# Fitting a nanobody to a strand edge and a helix

An exposed strand edge offers backbone hydrogen bonds, but it says little about which side chains should accompany them. On this DUF6883 domain-containing protein from Methylobacterium, such an edge lies beside a helix bearing both greasy and charged residues. A binder has to cover the former without stranding the latter away from water.

Target sequence: MTAAHPYPSAFTIPESKIAGYLLNLNSVDGAAKAGLLMRFGFSPDRPLELMDALGRHPSPSSWVAAFETPYGIKHYFEGPLSSPGGRTLRIRSVWQVDGDAKGGTARFVTLRPLPRPAEERR

Starting nanobody: QVQLQESGGGLVQAGGSLRLSCAVSGSTFNVFNVGWYRQAPGKQREFVASILTSGSTNYRDSVKGRFTISRDNAKNTVYLQMNSLKPEDTAVYYCNANTRSRGDDYLYRHYWGQGTQVTVSS

Here is the predicted structure of the unmutated complex.
């Protein structure tokens, strides 16, 4: 599901998405995700561990969708996110190439946990 | 400019071994997380193994115990030792490197080699 738009040339992650959202138990929209990520060993004291895991998450093999929105092109990637404890968490990572951005750099928007594929559930 | 060069592919009988190499040039090697992916004809590219700057490794379940990824920072090279090869391991193997740089946000770039063919005959 990727033919209409180019694969992004680079990926950026705002620090506020880590400290203010994904590793913030007080975030209205992020608290449940923060709880889950911390159970897998991520910590707000070591934000680069989550940033690096997310920065590695996109790949051509995990690229499941690209589509236009009023604000630019969204890109979805689905696959395992490696954690400090050695376990993996299956997620969809969502990235956006903004409509006025130069080049094909995609900015991290969010993640959503996914159930494991049926073949790996044992 | 960062360049990745795979080598070590070839034809081998089932049960045999090959060692793939990925040489990284054009930047400081020790900042890269490096991985191997493979793609068989008509299939999507799939993850095989990765090694982080920390030395931490991860493997696709179907290759655990048979394949070993390692890195030699002095030679700017990552290796994939493939033992007990099976016909289903037949694919083009691609090296991937990713790096982080800092500006206003953290920026992640992914680099890919041209691939090396591995063919396992029964």
């Amino acid at each position: 599901m990727t033919a209409a738009h180019p694969y992004p040339s680079a990926f950026t992650i705002p620090e506020s998405k880590i400290a203010g959202y994904l590793l913030n138990l007080n975030s209205v929209d992020g608290a449940a995700k923060a709880g889950l990520l911390m159970r897998f060993g991520f910590s707000p004291d070591r934000p680069l561990e989550l940033m690096d895991a997310l920065g590695r998450h996109p790949s051509p093999s995990s690229w499941v969708a690209a589509f236009e929105t009023p604000y630019g092109i969204k890109h979805y990637f689905e696959g395992p996110l490696s954690s400090p404890g050695g376990r993996t968490l299956r997620i969809r990572s969502v990235w956006q190439v903004d409509g006025d951005a130069k080049g094909g750099t995609a900015r991290f928007v969010t993640l959503r946990p996914l159930p494991r594929p049926a073949e790996e559930r044992r | 400019q960062v360049q990745l060069q795979e080598s070590g592919g070839g034809l081998v009988q089932a049960g045999g071994s090959l060692r793939l190499s990925c040489a990284v040039s054009g930047s400081t090697f020790n900042v890269f997380n490096v991985g191997w992916y493979r793609q068989a004809p008509g299939k999507q590219r799939e993850f095989v193994a990765s090694i982080l700057t920390s030395g931490s490794t991860n493997y696709r379940d179907s290759v655990k115990g048979r394949f070993t990824i390692s890195r030699d920072n002095a030679k700017n090279t990552v290796y994939l030792q493939m033992n007990s090869l099976k016909p289903e391991d037949t694919a083009v193997y691609y090296c991937n490197a990713n790096t982080r740089s800092r500006g206003d946000d953290y920026l992640y770039r992914h680099y890919w080699g041209q691939g090396t063919q591995v063919t396992v005959s029964s």

Numbering is sequential along each chain, not an antibody scheme. All structures and binding outcomes here are computed, not measured. Each candidate modifies the running best, initially the starting nanobody, and is compared with it.

## R109Y

Binder R109, in the CDR3 loop, rests against target A10. Does R109Y hurt binding?

Result: Yes, predicted binding falls sharply.

No reliable pose emerges. A rigid ring may fit poorly here, though one small contact hardly explains so large a loss.

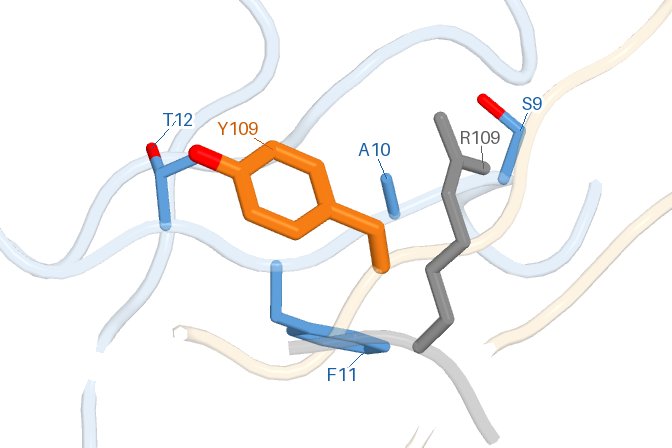
R109Y near target S9, A10, F11 and T12, with the old side chain gray, the new one orange and target residues blue. These views use one predicted model apiece and draw its polar contacts as dashes; only those that persist from model to model count as bonds in the text.

## S50Q+R102L

Binder S50, in CDR2, has no consistent target contact, while R102, in CDR3, forms a salt bridge with target E15. Is this pair positive, negative or null for affinity?

Result: Negative, most likely, according to the prediction.

The placement becomes uncertain. Leucine cannot pair with E15, but either replacement could be responsible.

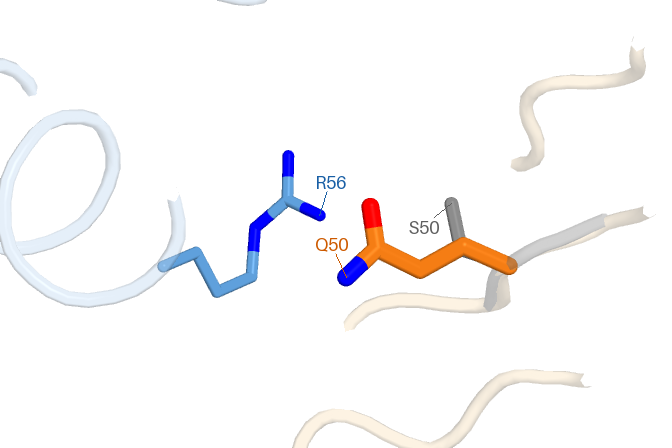
S50Q, laid onto the earlier design's pose, with target R56.

## L107Q

Binder L107, in CDR3, lies against target A10 and T12. True or false: L107Q binds about as well as the running best?

Result: True, predicted binding is about equal.

Glutamine keeps both contacts, suggesting that this spot need not be strictly hydrophobic. The running best keeps leucine.

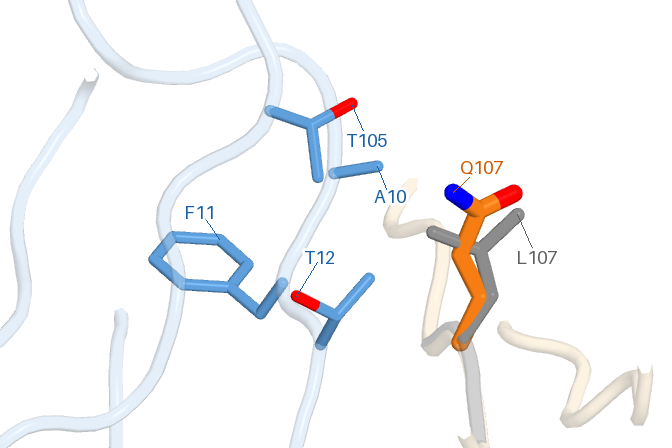
L107Q with target A10, F11, T12 and T105.

## Y108L

Binder Y108, in CDR3, pairs its backbone with target F11 and nestles against I13, M51, D52 and G55. It also hydrogen-bonds to D52 and the backbones of M51 and D52. Gain, loss or no change from Y108L?

Result: A predicted loss.

The binder has no dependable pose. Leucine probably fills the space between strand and helix less well than a flat ring.

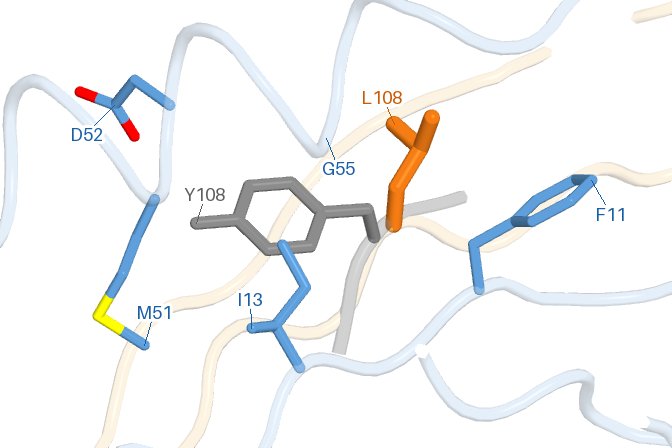
Y108L with target F11, I13, M51, D52 and G55.

## Y106N+H110L

In CDR3, Y106 pairs its backbone with target I13 and leans on L48 and M51. Binder H110 touches target F11 and P58 and hydrogen-bonds to the G55 backbone. Does this pair leave binding intact?

Result: No, predicted binding is severely impaired.

No convincing pose remains. Losing either the tyrosine's packing or the histidine's polar ring could account for this.

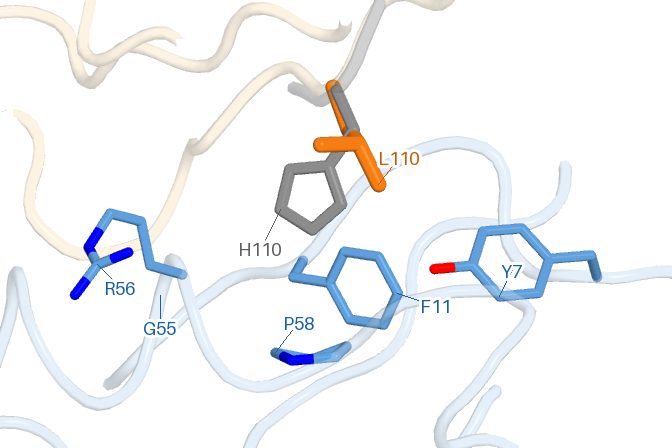
H110L, laid onto the earlier design's pose, with target Y7, F11, G55, R56 and P58.

## Y106L

Here binder Y106, which covers target L48 and M51, changes alone. Does Y106L improve on the running best?

Result: No, predicted binding declines steeply.

The pose is unresolved. Hydrophobicity alone seems insufficient, and the ring's breadth may steady the backbone pairing with target I13.

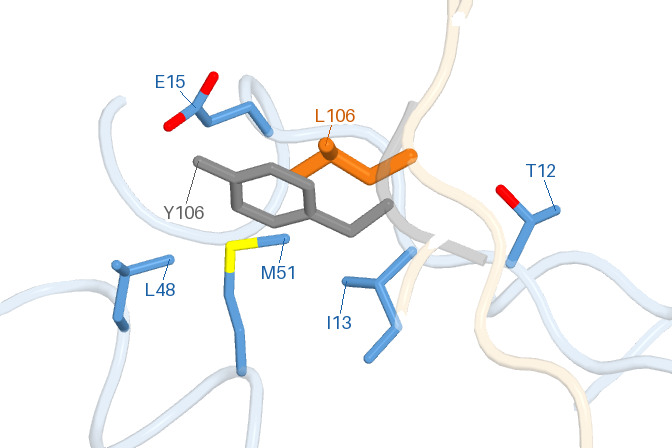
Y106L with target T12, I13, E15, L48 and M51.

## R100Y

Binder R100, in CDR3, lies along target L48 and forms a salt bridge with D52. Does R100Y hurt binding?

Result: Yes, binding is predicted to weaken.

The complex is not reliably placed. Tyrosine offers packing surface but no charge, which may leave target D52 poorly matched.

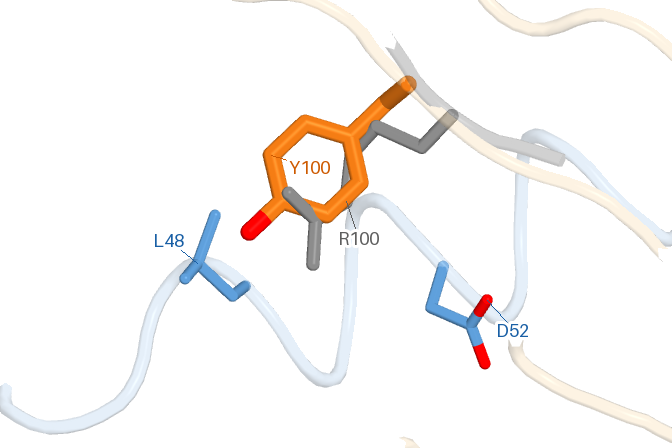
R100Y with target L48 and D52.

## R100Y+D105M

The same replacement of R100, partner of target D52, now accompanies one at CDR3's D105, which touches target I13 and P14. Positive, negative or null for affinity?

Result: Negative, in the prediction.

Again the pose is uncertain. R100Y is unfavorable alone, and methionine evidently does not rescue it.

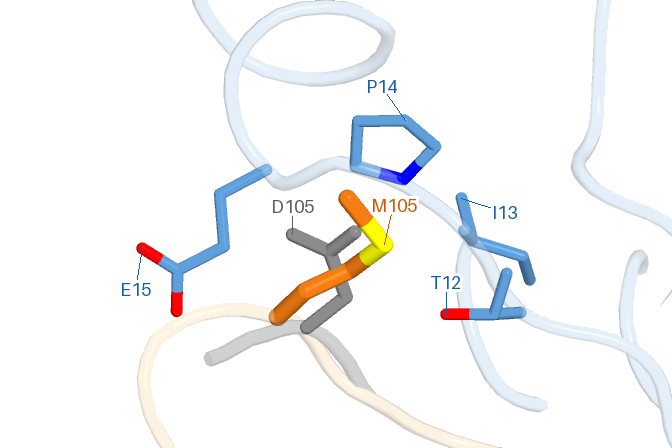
D105M with target T12, I13, P14 and E15.

## D105N+R109S

Binder D105 meets target I13 and P14, and binder R109 meets A10. True or false: this candidate and the running best bind about equally?

Result: False, the candidate is predicted to bind worse.

No clear pose appears. Both replacements remove a charge, but neither original residue has a salt bridge to the target, so the contacts leave the cause open.

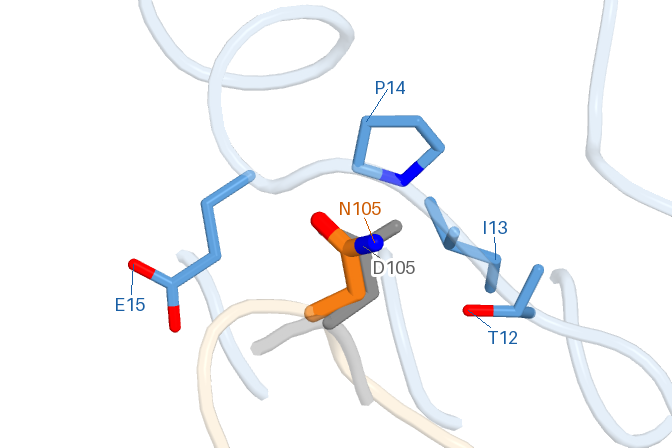
D105N with target T12, I13, P14 and E15.

## R100L

Binder R100 combines packing on target L48 with a charge pair to D52. Gain, loss or no change from R100L?

Result: A computed loss.

The binder finds no settled position. Since neither leucine nor tyrosine substitutes for arginine, the positive charge probably matters.

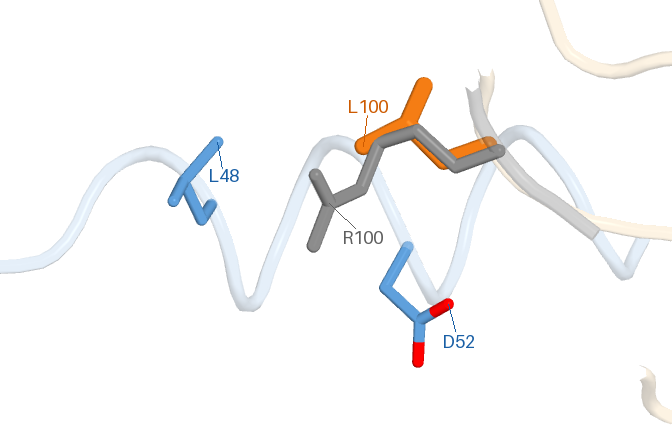
R100L with target L48 and D52.

## R102N+Y108F

Binder R102 pairs with target E15, while Y108 packs between strand and helix and hydrogen-bonds to target M51 and D52. Does this pair leave binding intact?

Result: No, modelled binding is impaired.

The pose is doubtful. A charge and a hydroxyl disappear together, and this candidate alone cannot separate their effects.

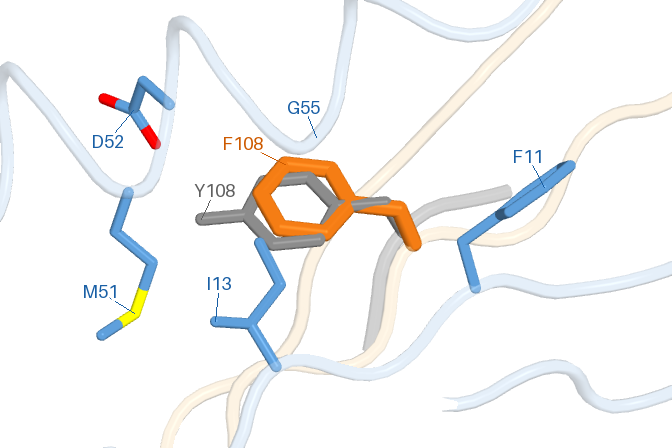
Y108F with target F11, I13, M51, D52 and G55.

## R102E+L107M

Binder R102 bridges to target E15, and L107 touches A10 and T12. Does this version improve on the running best?

Result: No, expected binding declines.

No trustworthy pose results. Repulsion between the new glutamate and target E15 is plausible, although methionine may contribute.

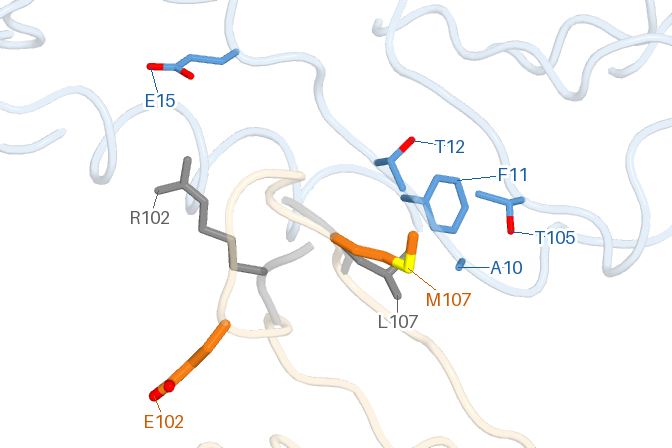
R102E+L107M with target A10, F11, T12, E15 and T105.

## R102K+Y108F

The residues replaced are again binder R102, partner of target E15, and Y108, with its packing and hydrogen bonds around target M51 and D52. Does this pair hurt binding?

Result: No, it improves predicted binding and becomes the running best.

F108 keeps the packing and the backbone pairing with target F11, without the hydroxyl's bonds. K102 only grazes E15, but binder Y106 gains a hydrogen bond to it, while L107 leaves target A10.

This candidate differs from R102N+Y108F only at 102, so lysine outperforms asparagine there, perhaps through its charge. Which replacement drives the gain over the start remains unknown.

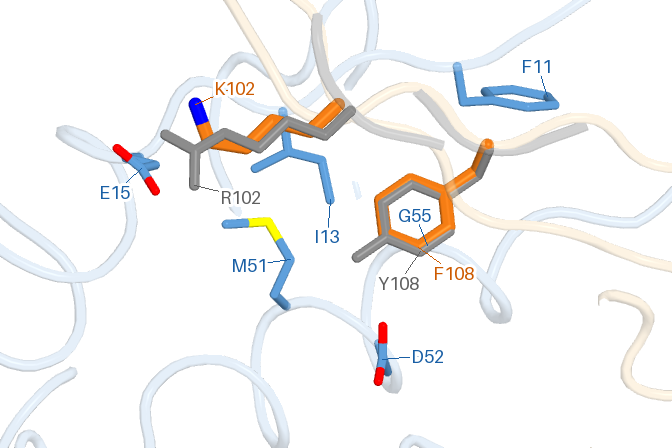
R102K+Y108F with target F11, I13, E15, M51, D52 and G55.

## L107E+H110N

Binder L107 now touches target T12. Binder H110 sits against F11 and P58 and hydrogen-bonds to the G55 and P58 backbones. Positive, negative or null for affinity?

Result: Strongly negative, by prediction.

The pose loses definition. Asparagine may lack histidine's reach and packing, or the added negative charge may be unwelcome.

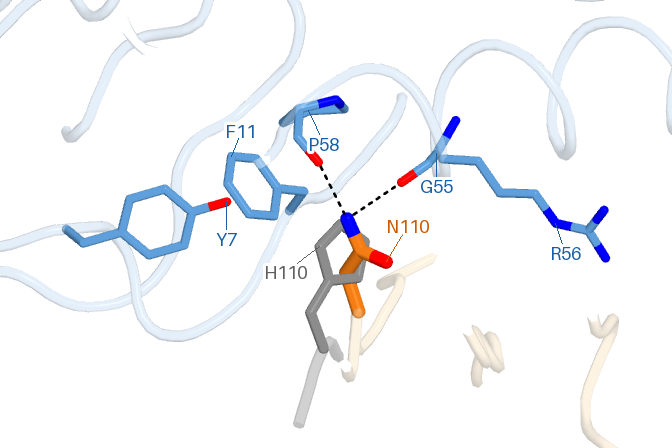
H110N with target Y7, F11, G55, R56 and P58.

## L107I+F108A

Binder L107 contacts target T12, while F108 pairs with F11 and packs against I13, M51, D52 and G55. True or false: this candidate and the running best bind about equally?

Result: False, predicted binding is far worse.

No credible pose survives. Alanine would leave the ring's space empty, consistent with the Y108L loss, though isoleucine's effect is not isolated.

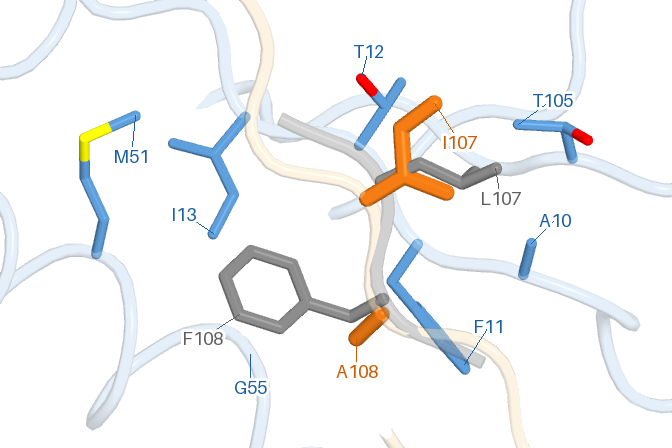
L107I+F108A with target A10, F11, T12, I13, M51, G55 and T105.

## N33Y

Binder N33, in CDR1, only brushes target R56. Gain, loss or no change from N33Y?

Result: A predicted gain, and the new running best.

Y33 packs against R56, and neighboring binder F32 now meets target D52 and R56. Binder N98 loses its R56 contact, and binder R45 its backbone hydrogen bond with target S61. Aromatic rings suit arginine's broad, charged end, which may explain why the trade pays.

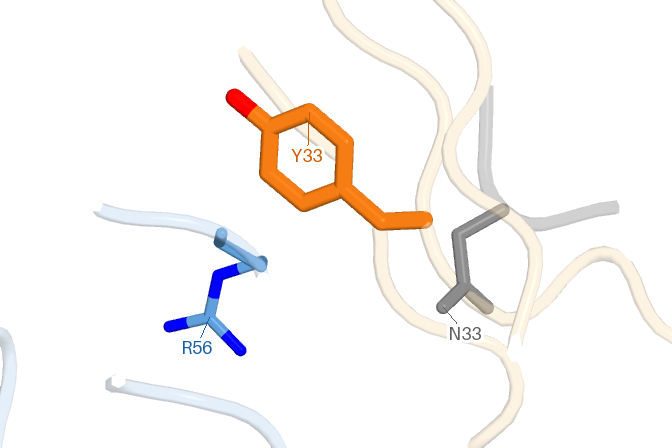
N33Y with target R56.

## What this target wants

The best design overall carries N33Y+R102K+Y108F. Its predicted binding is far better than the start's, with moderate confidence in the modelled interface.

Final nanobody: QVQLQESGGGLVQAGGSLRLSCAVSGSTFNVFYVGWYRQAPGKQREFVASILTSGSTNYRDSVKGRFTISRDNAKNTVYLQMNSLKPEDTAVYYCNANTRSKGDDYLFRHYWGQGTQVTVSS

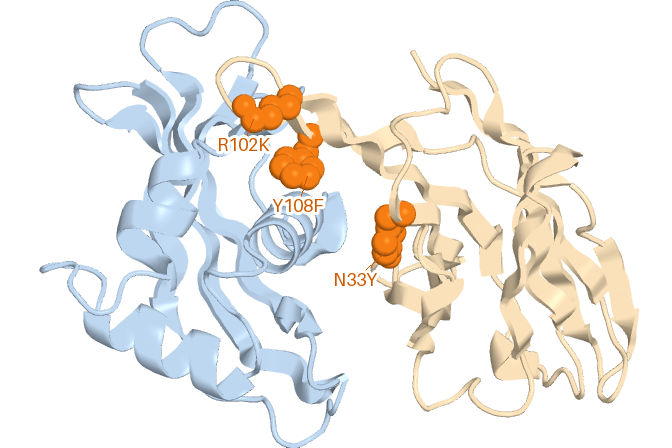
The final complex, with the target pale blue, the binder pale orange and side chains that differ from the start as orange spheres.

The predictions favor a CDR3 that pairs its backbone with target F11 and I13 through aromatic residues: tyrosine at binder 106, over target L48 and M51, and phenylalanine or tyrosine at 108, between strand and helix. They favor positive side chains at binder 100 and 102, which form salt bridges with target D52 and E15 in the final model, and tyrosine at binder 33 against target R56.

Binder 107 tolerates glutamine. Keeping H110 and D105 is prudent, though neither is tested alone. The predictions argue against leucine at 106 or 108, uncharged residues at 100, and tyrosine in place of R109.